# Side-chain swaps in a nanobody against a RelE/ParE family toxin

The target is a type II toxin-antitoxin system RelE/ParE family toxin from Planctomycetales.

Target sequence: MTYSVVVTQRAKDDLRHYYAVAAKHAPETATRWLDRFEDALQTLSANPTRCPLAPENDLVVQPIYQLFFGKRAGRYRALFTIDGNQVLVLHIRRGAMDKAAEADLFG

Starting nanobody, numbered sequentially along the chain: QVQLQESGGGLVQPGGSLRLSCAASGSDFEFDLMGWYRQAPGKQRELVAAILGEGSAVYADSVKGRFTISRDNAKNTVYLQMNSLKPEDTAVYYCTAMQFSFLRRYWGQGTQVTVSS

A model of the two together, with the target as the first chain:
Amino acid sequence: MTYSVVVTQRAKDDLRHYYAVAAKHAPETATRWLDRFEDALQTLSANPTRCPLAPENDLVVQPIYQLFFGKRAGRYRALFTIDGNQVLVLHIRRGAMDKAAEADLFG
Amino acid sequence: QVQLQESGGGLVQPGGSLRLSCAASGSDFEFDLMGWYRQAPGKQRELVAAILGEGSAVYADSVKGRFTISRDNAKNTVYLQMNSLKPEDTAVYYCTAMQFSFLRRYWGQGTQVTVSS
């Protein structure tokens, strides 16, 4: 089964933020990172439940999954849910340090 | 269907200037990121400059201080002002635009820039 991957406005803002911060110091590396992150998110069109559940799952009744991207120390995680034939990317966070609030997940 | 159309390429002497334009058509949305890449014969395509919707711009080290990227969101158009051109700037310049919502990236067909020697 193939899913449509949709990036919500909140996740777009996160993506812009992380890109802008990284690009200040290393523009070519940041732009390559963005291309690779986009490619990684697009892999969610197939078998998205392969990703582990996110800690934020205790905030809502819908399953919230996380896709990890990057090297261990600089790892990002994309929080997503599945709604019908869509994967909704809700938030992008750096590592597992911050837990998103319910309003941020569905805002 | 989205199409990107570059213009403004050509032949210029070292130290000269060119201004590239790229207009997007077939889109009813603004792009989150627009930019320019270039590819010289036998080399990999490389970033030149990119600009976010709110105007934040980034540049490859090789062009900083010589090139300026700008965009006109109302026209879905991105520009590259290239000053102090050098022979190593000779390449095909490709316009690109990215829509984050659907993870879509579009490419133009490219415009040749030749800095003569």

All structures and binding outcomes here are computational predictions, and none has been measured.

## Step 1

Problem: The starting nanobody is the baseline. What happens with tyrosine in place of its Leu52 (CDR2) and glycine in place of Ser101 (CDR3)?

Solution: Predicted affinity decreases sharply, and no reliable pose emerges. In the baseline, Leu52 rests against the target's Arg16 and Tyr19, while Ser101 hydrogen-bonds to target Lys12 and pairs backbones with Val7. Tyrosine may crowd its site, or glycine may loosen the loop. Both swaps are dropped.

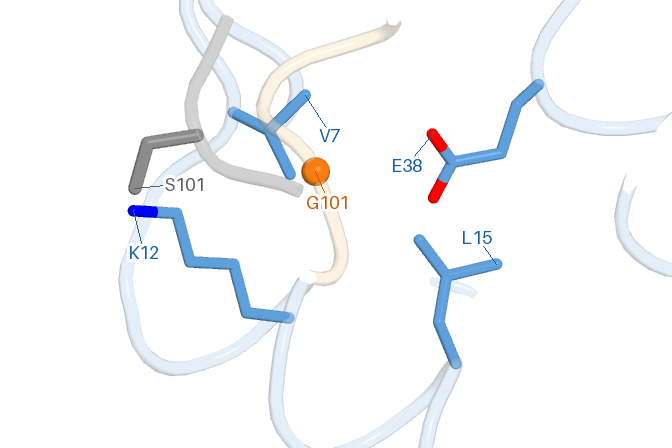
Glycine in place of Ser101 near target Val7, Lys12, Leu15 and Glu38, with the old side chain gray, the new orange and the target blue. Here and below, any dashes link polar atoms that lie close in one sampled model; a bond that most other predictions lack is treated as absent in the text.

## Step 2

Problem: How does the nanobody fare with tyrosine in place of Ser101 and asparagine in place of Arg105, both in CDR3?

Solution: The pair is predicted to diminish binding and leaves the pose uncertain. Neutral asparagine cannot reproduce Arg105's salt bridge to target Asp35, though tyrosine could also be responsible. The baseline stands.

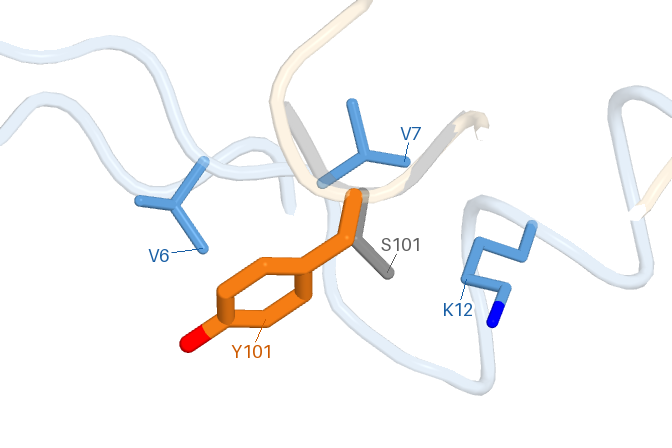
Tyrosine in place of Ser101, beside target Val6, Val7 and Lys12.

## Step 3

Problem: What does arginine in place of the nanobody's Ser101 do?

Solution: Predicted affinity increases. Arginine gives up the hydrogen bond to target Lys12, keeps the backbone bond to Val7 and adds contact with Val6. Its long side chain may lie along this target strand while its charged tip stays solvated. This design becomes the baseline.

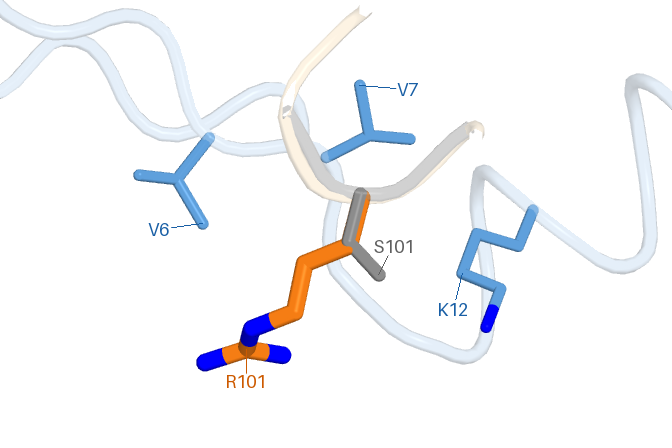
Arginine in place of Ser101, with target Val6, Val7 and Lys12.

## Step 4

Problem: The nanobody takes lysine in place of Asp32 (CDR1) and asparagine in place of Glu54 (CDR2). What follows?

Solution: These swaps are predicted to diminish binding greatly, with no dependable pose. Asp32 forms a salt bridge with target Lys12, and Glu54 grazes Arg16. Removing two negative charges and adding a positive one probably suits this basic patch poorly. Neither is kept.

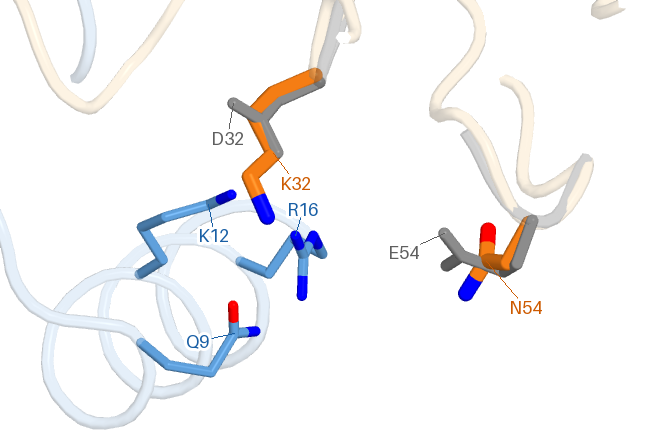
Lysine in place of Asp32 and asparagine in place of Glu54, overlaid on the baseline's pose near target Gln9, Lys12 and Arg16.

## Step 5

Problem: What is the effect of isoleucine in place of Arg101 in CDR3?

Solution: Predicted affinity decreases steeply, and the complex cannot be modelled with confidence. Isoleucine might seem a natural partner for target Val6, which Arg101 touches, but the position may need a polar group. Arginine stays.

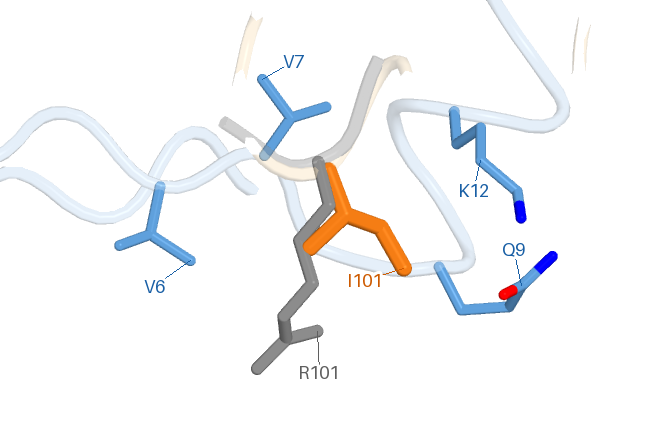
Isoleucine in place of Arg101, near target Val6, Val7, Gln9 and Lys12.

## Step 6

Problem: How does glycine in place of the nanobody's Asp32 compare with the baseline?

Solution: It is predicted to diminish binding severely, leaving no trustworthy pose. Glycine cannot make the salt bridge to target Lys12, and it may also make CDR1 more flexible. The swap is discarded.

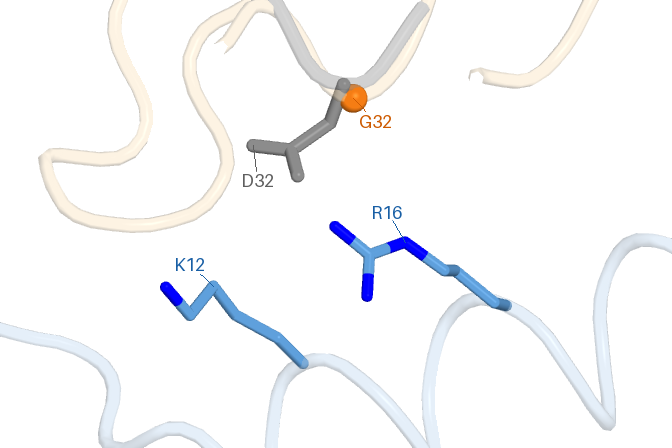
Glycine in place of Asp32, with target Lys12 and Arg16.

## Step 7

Problem: What comes of proline in place of Phe100 in CDR3?

Solution: Predicted affinity decreases drastically, and no clear pose is found. Phe100 nestles among the target's Lys12, Leu15, Arg16 and Leu34. Proline probably cannot fill that space and may distort the loop. The baseline is unchanged.

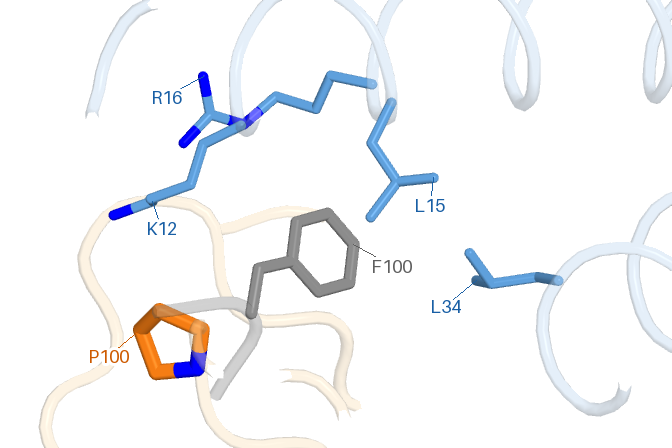
Proline in place of Phe100, overlaid on the baseline's pose among target Lys12, Leu15, Arg16 and Leu34.

## Step 8

Problem: What happens with alanine in place of the nanobody's Arg101?

Solution: Alanine is predicted to diminish binding greatly, and the pose is unresolved. It could in principle keep the backbone bond to target Val7, so the side chain seems to matter. Serine supports a pose at a similar size, which points toward polarity. Arginine is retained.

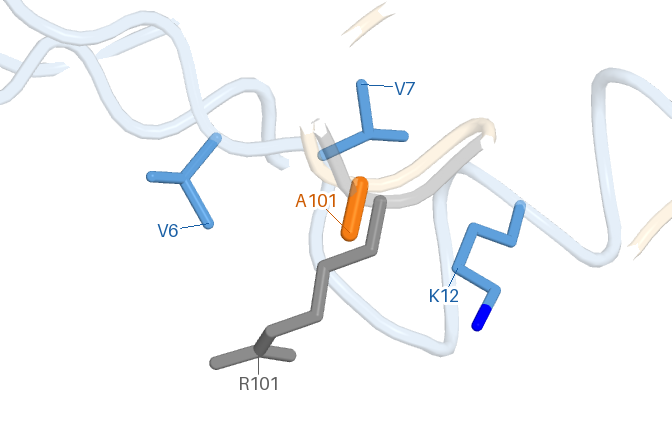
Alanine in place of Arg101, beside target Val6, Val7 and Lys12.

## Step 9

Problem: How does the design respond to asparagine in place of Asp32 in CDR1?

Solution: Predicted affinity decreases sharply, again without a reliable pose. Asparagine resembles aspartate in shape but lacks its charge, suggesting that the salt bridge to target Lys12 is what counts. Asp32 remains.

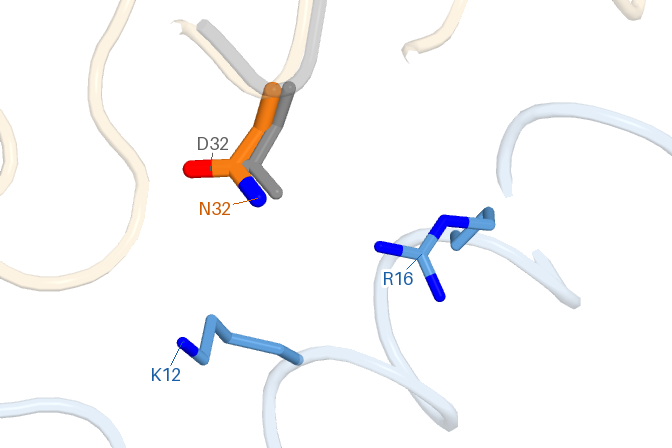
Asparagine in place of Asp32, with target Lys12 and Arg16.

## Step 10

Problem: What does aspartate in place of the nanobody's Arg101 do?

Solution: Predicted affinity decreases. Aspartate keeps the backbone bond to target Val7 and forms a salt bridge with Lys12, but loses Val6. Nanobody Ala60 also gains contact with target Glu28. The surviving pose fits a preference for polarity at 101, yet the new bridge apparently cannot make up for arginine. The baseline holds.

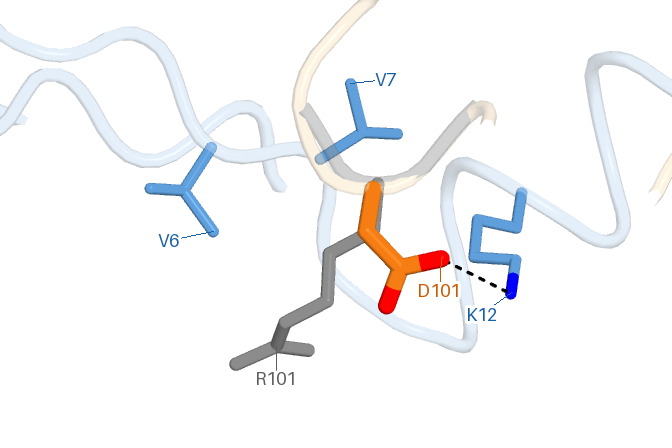
Aspartate in place of Arg101, near target Val6, Val7 and Lys12.

## Step 11

Problem: What is the result of tryptophan in place of Val58 in CDR2?

Solution: Predicted affinity is essentially unchanged. Tryptophan keeps valine's contacts with target Tyr19, Ala23 and Pro27 and adds Ala20. Near target Glu28, nanobody Leu47 gains contact and a like-charge approach by Asp61 disappears. However, nanobody Arg101 and Phe102 both lose target Val6, so gains and losses may cancel. Valine stays.

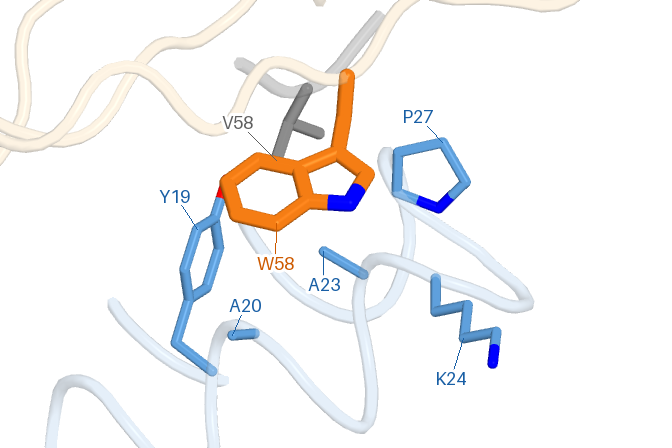
Tryptophan in place of Val58, with target Tyr19, Ala20, Ala23, Lys24 and Pro27.

## Step 12

Problem: CDR3 takes tyrosine in place of Arg101 and asparagine in place of Arg104. How does it fare?

Solution: Together they are predicted to diminish binding greatly, and no convincing pose results. Arg101 contacts target Val6 and Val7, while Arg104 has a backbone hydrogen bond to target Glu38. Either swap could unsettle the loop, so both are dropped.

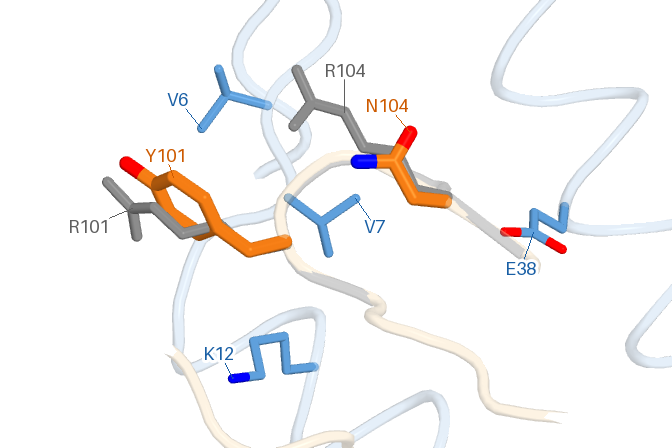
Tyrosine in place of Arg101 and asparagine in place of Arg104, near target Val6, Val7, Lys12 and Glu38.

## Step 13

Problem: What follows from methionine in place of Phe102 in CDR3?

Solution: Predicted affinity decreases. Both side chains touch target Val6, so the contacts alone do not explain the difference. A rigid ring may cover the valine better than a flexible chain. Phenylalanine is kept.

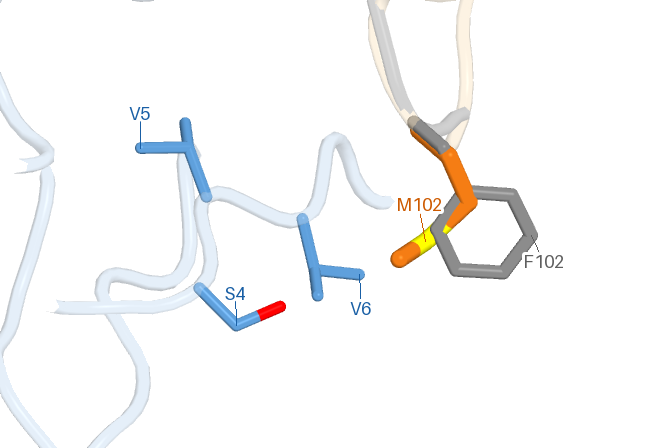
Methionine in place of Phe102, beside target Ser4, Val5 and Val6.

## Step 14

Problem: How does leucine in place of the nanobody's Phe100 perform?

Solution: It is predicted to diminish binding. Leucine still touches target Lys12 but no longer reaches Leu15, Arg16 or Leu34. Although hydrophobic, it appears too small for this pocket between helices. The baseline stands.

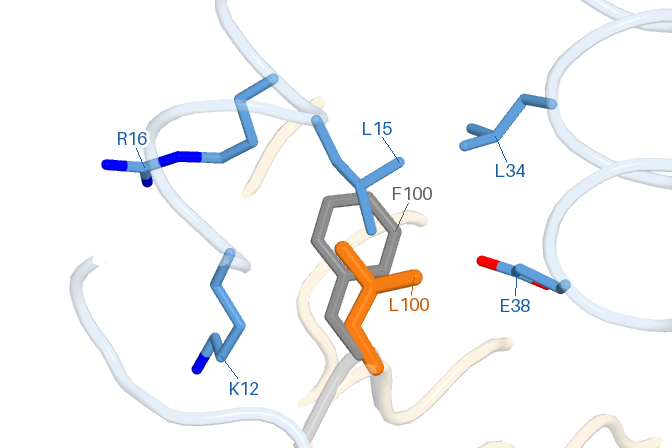
Leucine in place of Phe100, among target Lys12, Leu15, Arg16, Leu34 and Glu38.

## Step 15

Problem: What happens with phenylalanine in place of Leu52 (CDR2) and tyrosine in place of Met98 (CDR3)?

Solution: Predicted affinity decreases substantially. Phe52 keeps leucine's contacts with target Arg16 and Tyr19. Tyr98 hydrogen-bonds to target Glu38 but loses methionine's contact with Leu34, and nanobody Arg101 and Phe102 both lose target Val6. The rings may shift the fit, though neither can be singled out. Both are discarded.

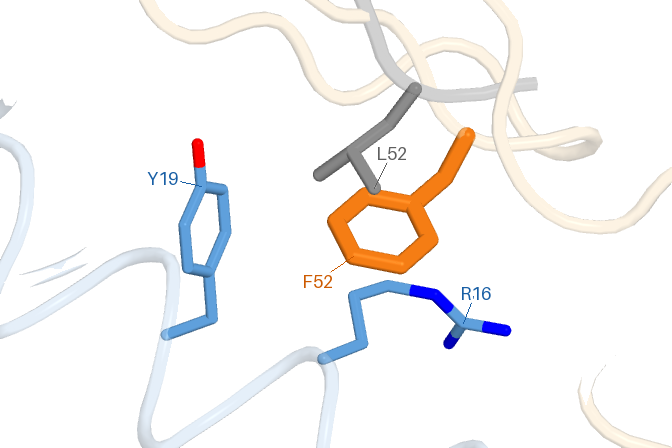
Phenylalanine in place of Leu52, with target Arg16 and Tyr19.

## Step 16

Problem: What is the effect of tryptophan in place of the nanobody's Phe100?

Solution: This swap is predicted to boost binding greatly. Tryptophan keeps contact with target Lys12, Leu15, Arg16 and Leu34, and also reaches Glu38, forming a hydrogen bond. The larger ring probably fills the pocket better while offering its NH to the acid. Elsewhere, nanobody Ala60 gains target Glu28 and nanobody Met98 loses target Leu34. This is the new baseline.

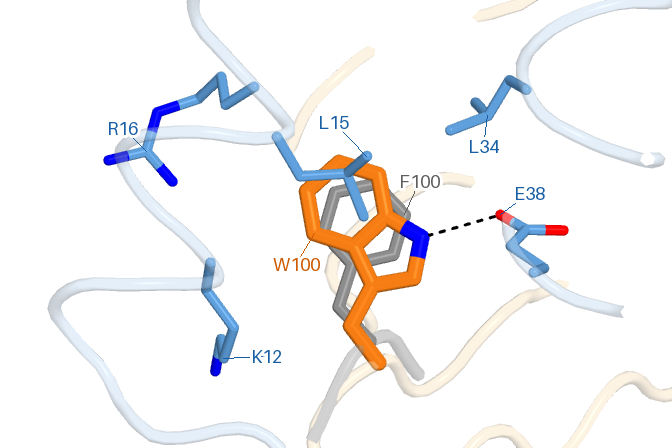
Tryptophan in place of Phe100, among target Lys12, Leu15, Arg16, Leu34 and Glu38.

## Step 17

Problem: What does tyrosine in place of Phe102 in CDR3 do?

Solution: Predicted affinity stays about level. The ring still lies against target Val6, and the hydroxyl finds no new partner. Together with the methionine result, this suggests that the ring is the useful feature. Phe102 remains.

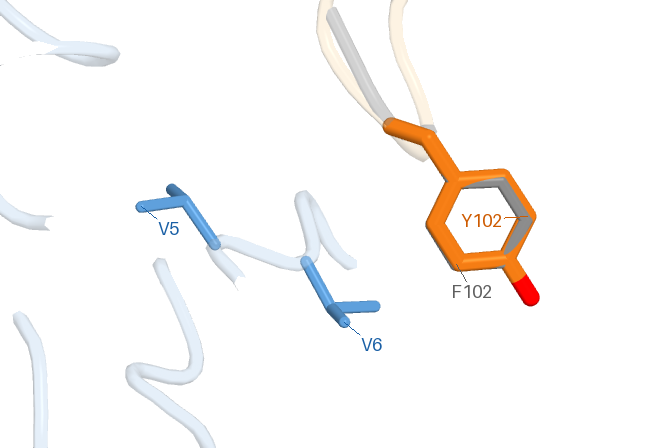
Tyrosine in place of Phe102, beside target Val5 and Val6.

## Step 18

Problem: How does the nanobody fare with phenylalanine in place of Val58 (CDR2) and arginine in place of Met98 (CDR3)?

Solution: Predicted affinity increases. Phe58 keeps target Tyr19 and Ala23, adds Ala20 and Lys24, and loses Pro27. Methionine at 98 touches only target Glu38, whereas arginine also reaches Leu34 and forms salt bridges with Asp35 and Glu38. Nanobody Arg105 gains a bridge to target Asp39. In the framework, Leu47 loses target Thr31, and Ala60 and Asp61 lose target Glu28. Broader packing and better charge pairing could each contribute, and both swaps are carried forward.

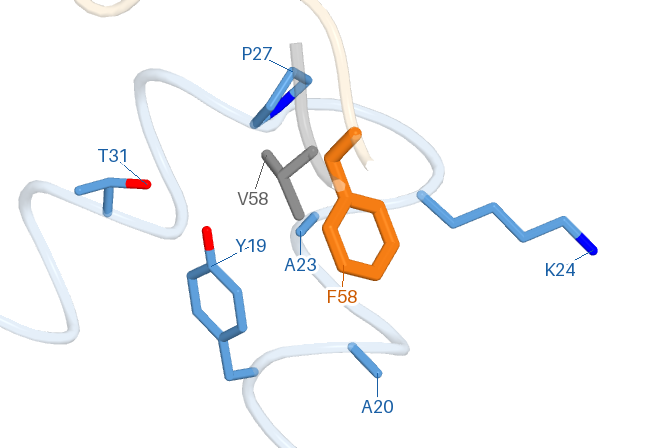
Phenylalanine in place of Val58, with target Tyr19, Ala20, Ala23, Lys24, Pro27 and Thr31.

## What this target wants from a binder

The best design carries Phe58, Arg98, Trp100 and Arg101. Its interface is modelled with confidence, and its predicted affinity is far above that of the starting nanobody.

Final sequence: QVQLQESGGGLVQPGGSLRLSCAASGSDFEFDLMGWYRQAPGKQRELVAAILGEGSAFYADSVKGRFTISRDNAKNTVYLQMNSLKPEDTAVYYCTARQWRFLRRYWGQGTQVTVSS

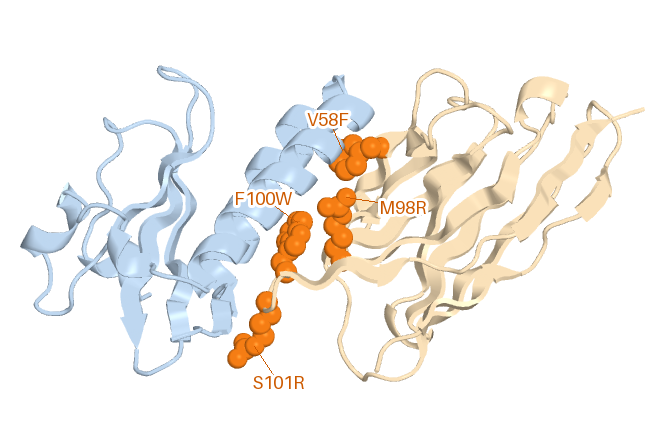
The final complex, with the target pale blue, the nanobody pale orange and the side chains that differ from the start as orange spheres.

The predictions favor a large aromatic at nanobody position 100, ideally tryptophan, which fills the space by target Leu15 and Leu34 and hydrogen-bonds to Glu38. Along the target's strand, they favor arginine at 101, with its backbone bonded to target Val7, and an aromatic at 102 over target Val6. Nanobody Leu103 also packs against this strand and the neighboring helix, but is never varied.

The favored charges complement two patches. Nanobody Asp32 meets target Lys12, while Arg98 and Arg105 face the acidic stretch of target Asp35, Glu38 and Asp39. Nanobody Leu33, Leu52 and Phe58 supply hydrophobic cover around target Tyr19. The evidence for positions 52, 98 and 105, and for phenylalanine at 58, comes only from paired swaps.

The predictions argue against removing the negative charge at nanobody position 32, using leucine or proline at 100, placing alanine, isoleucine or aspartate at 101, and trading the ring at 102 for methionine.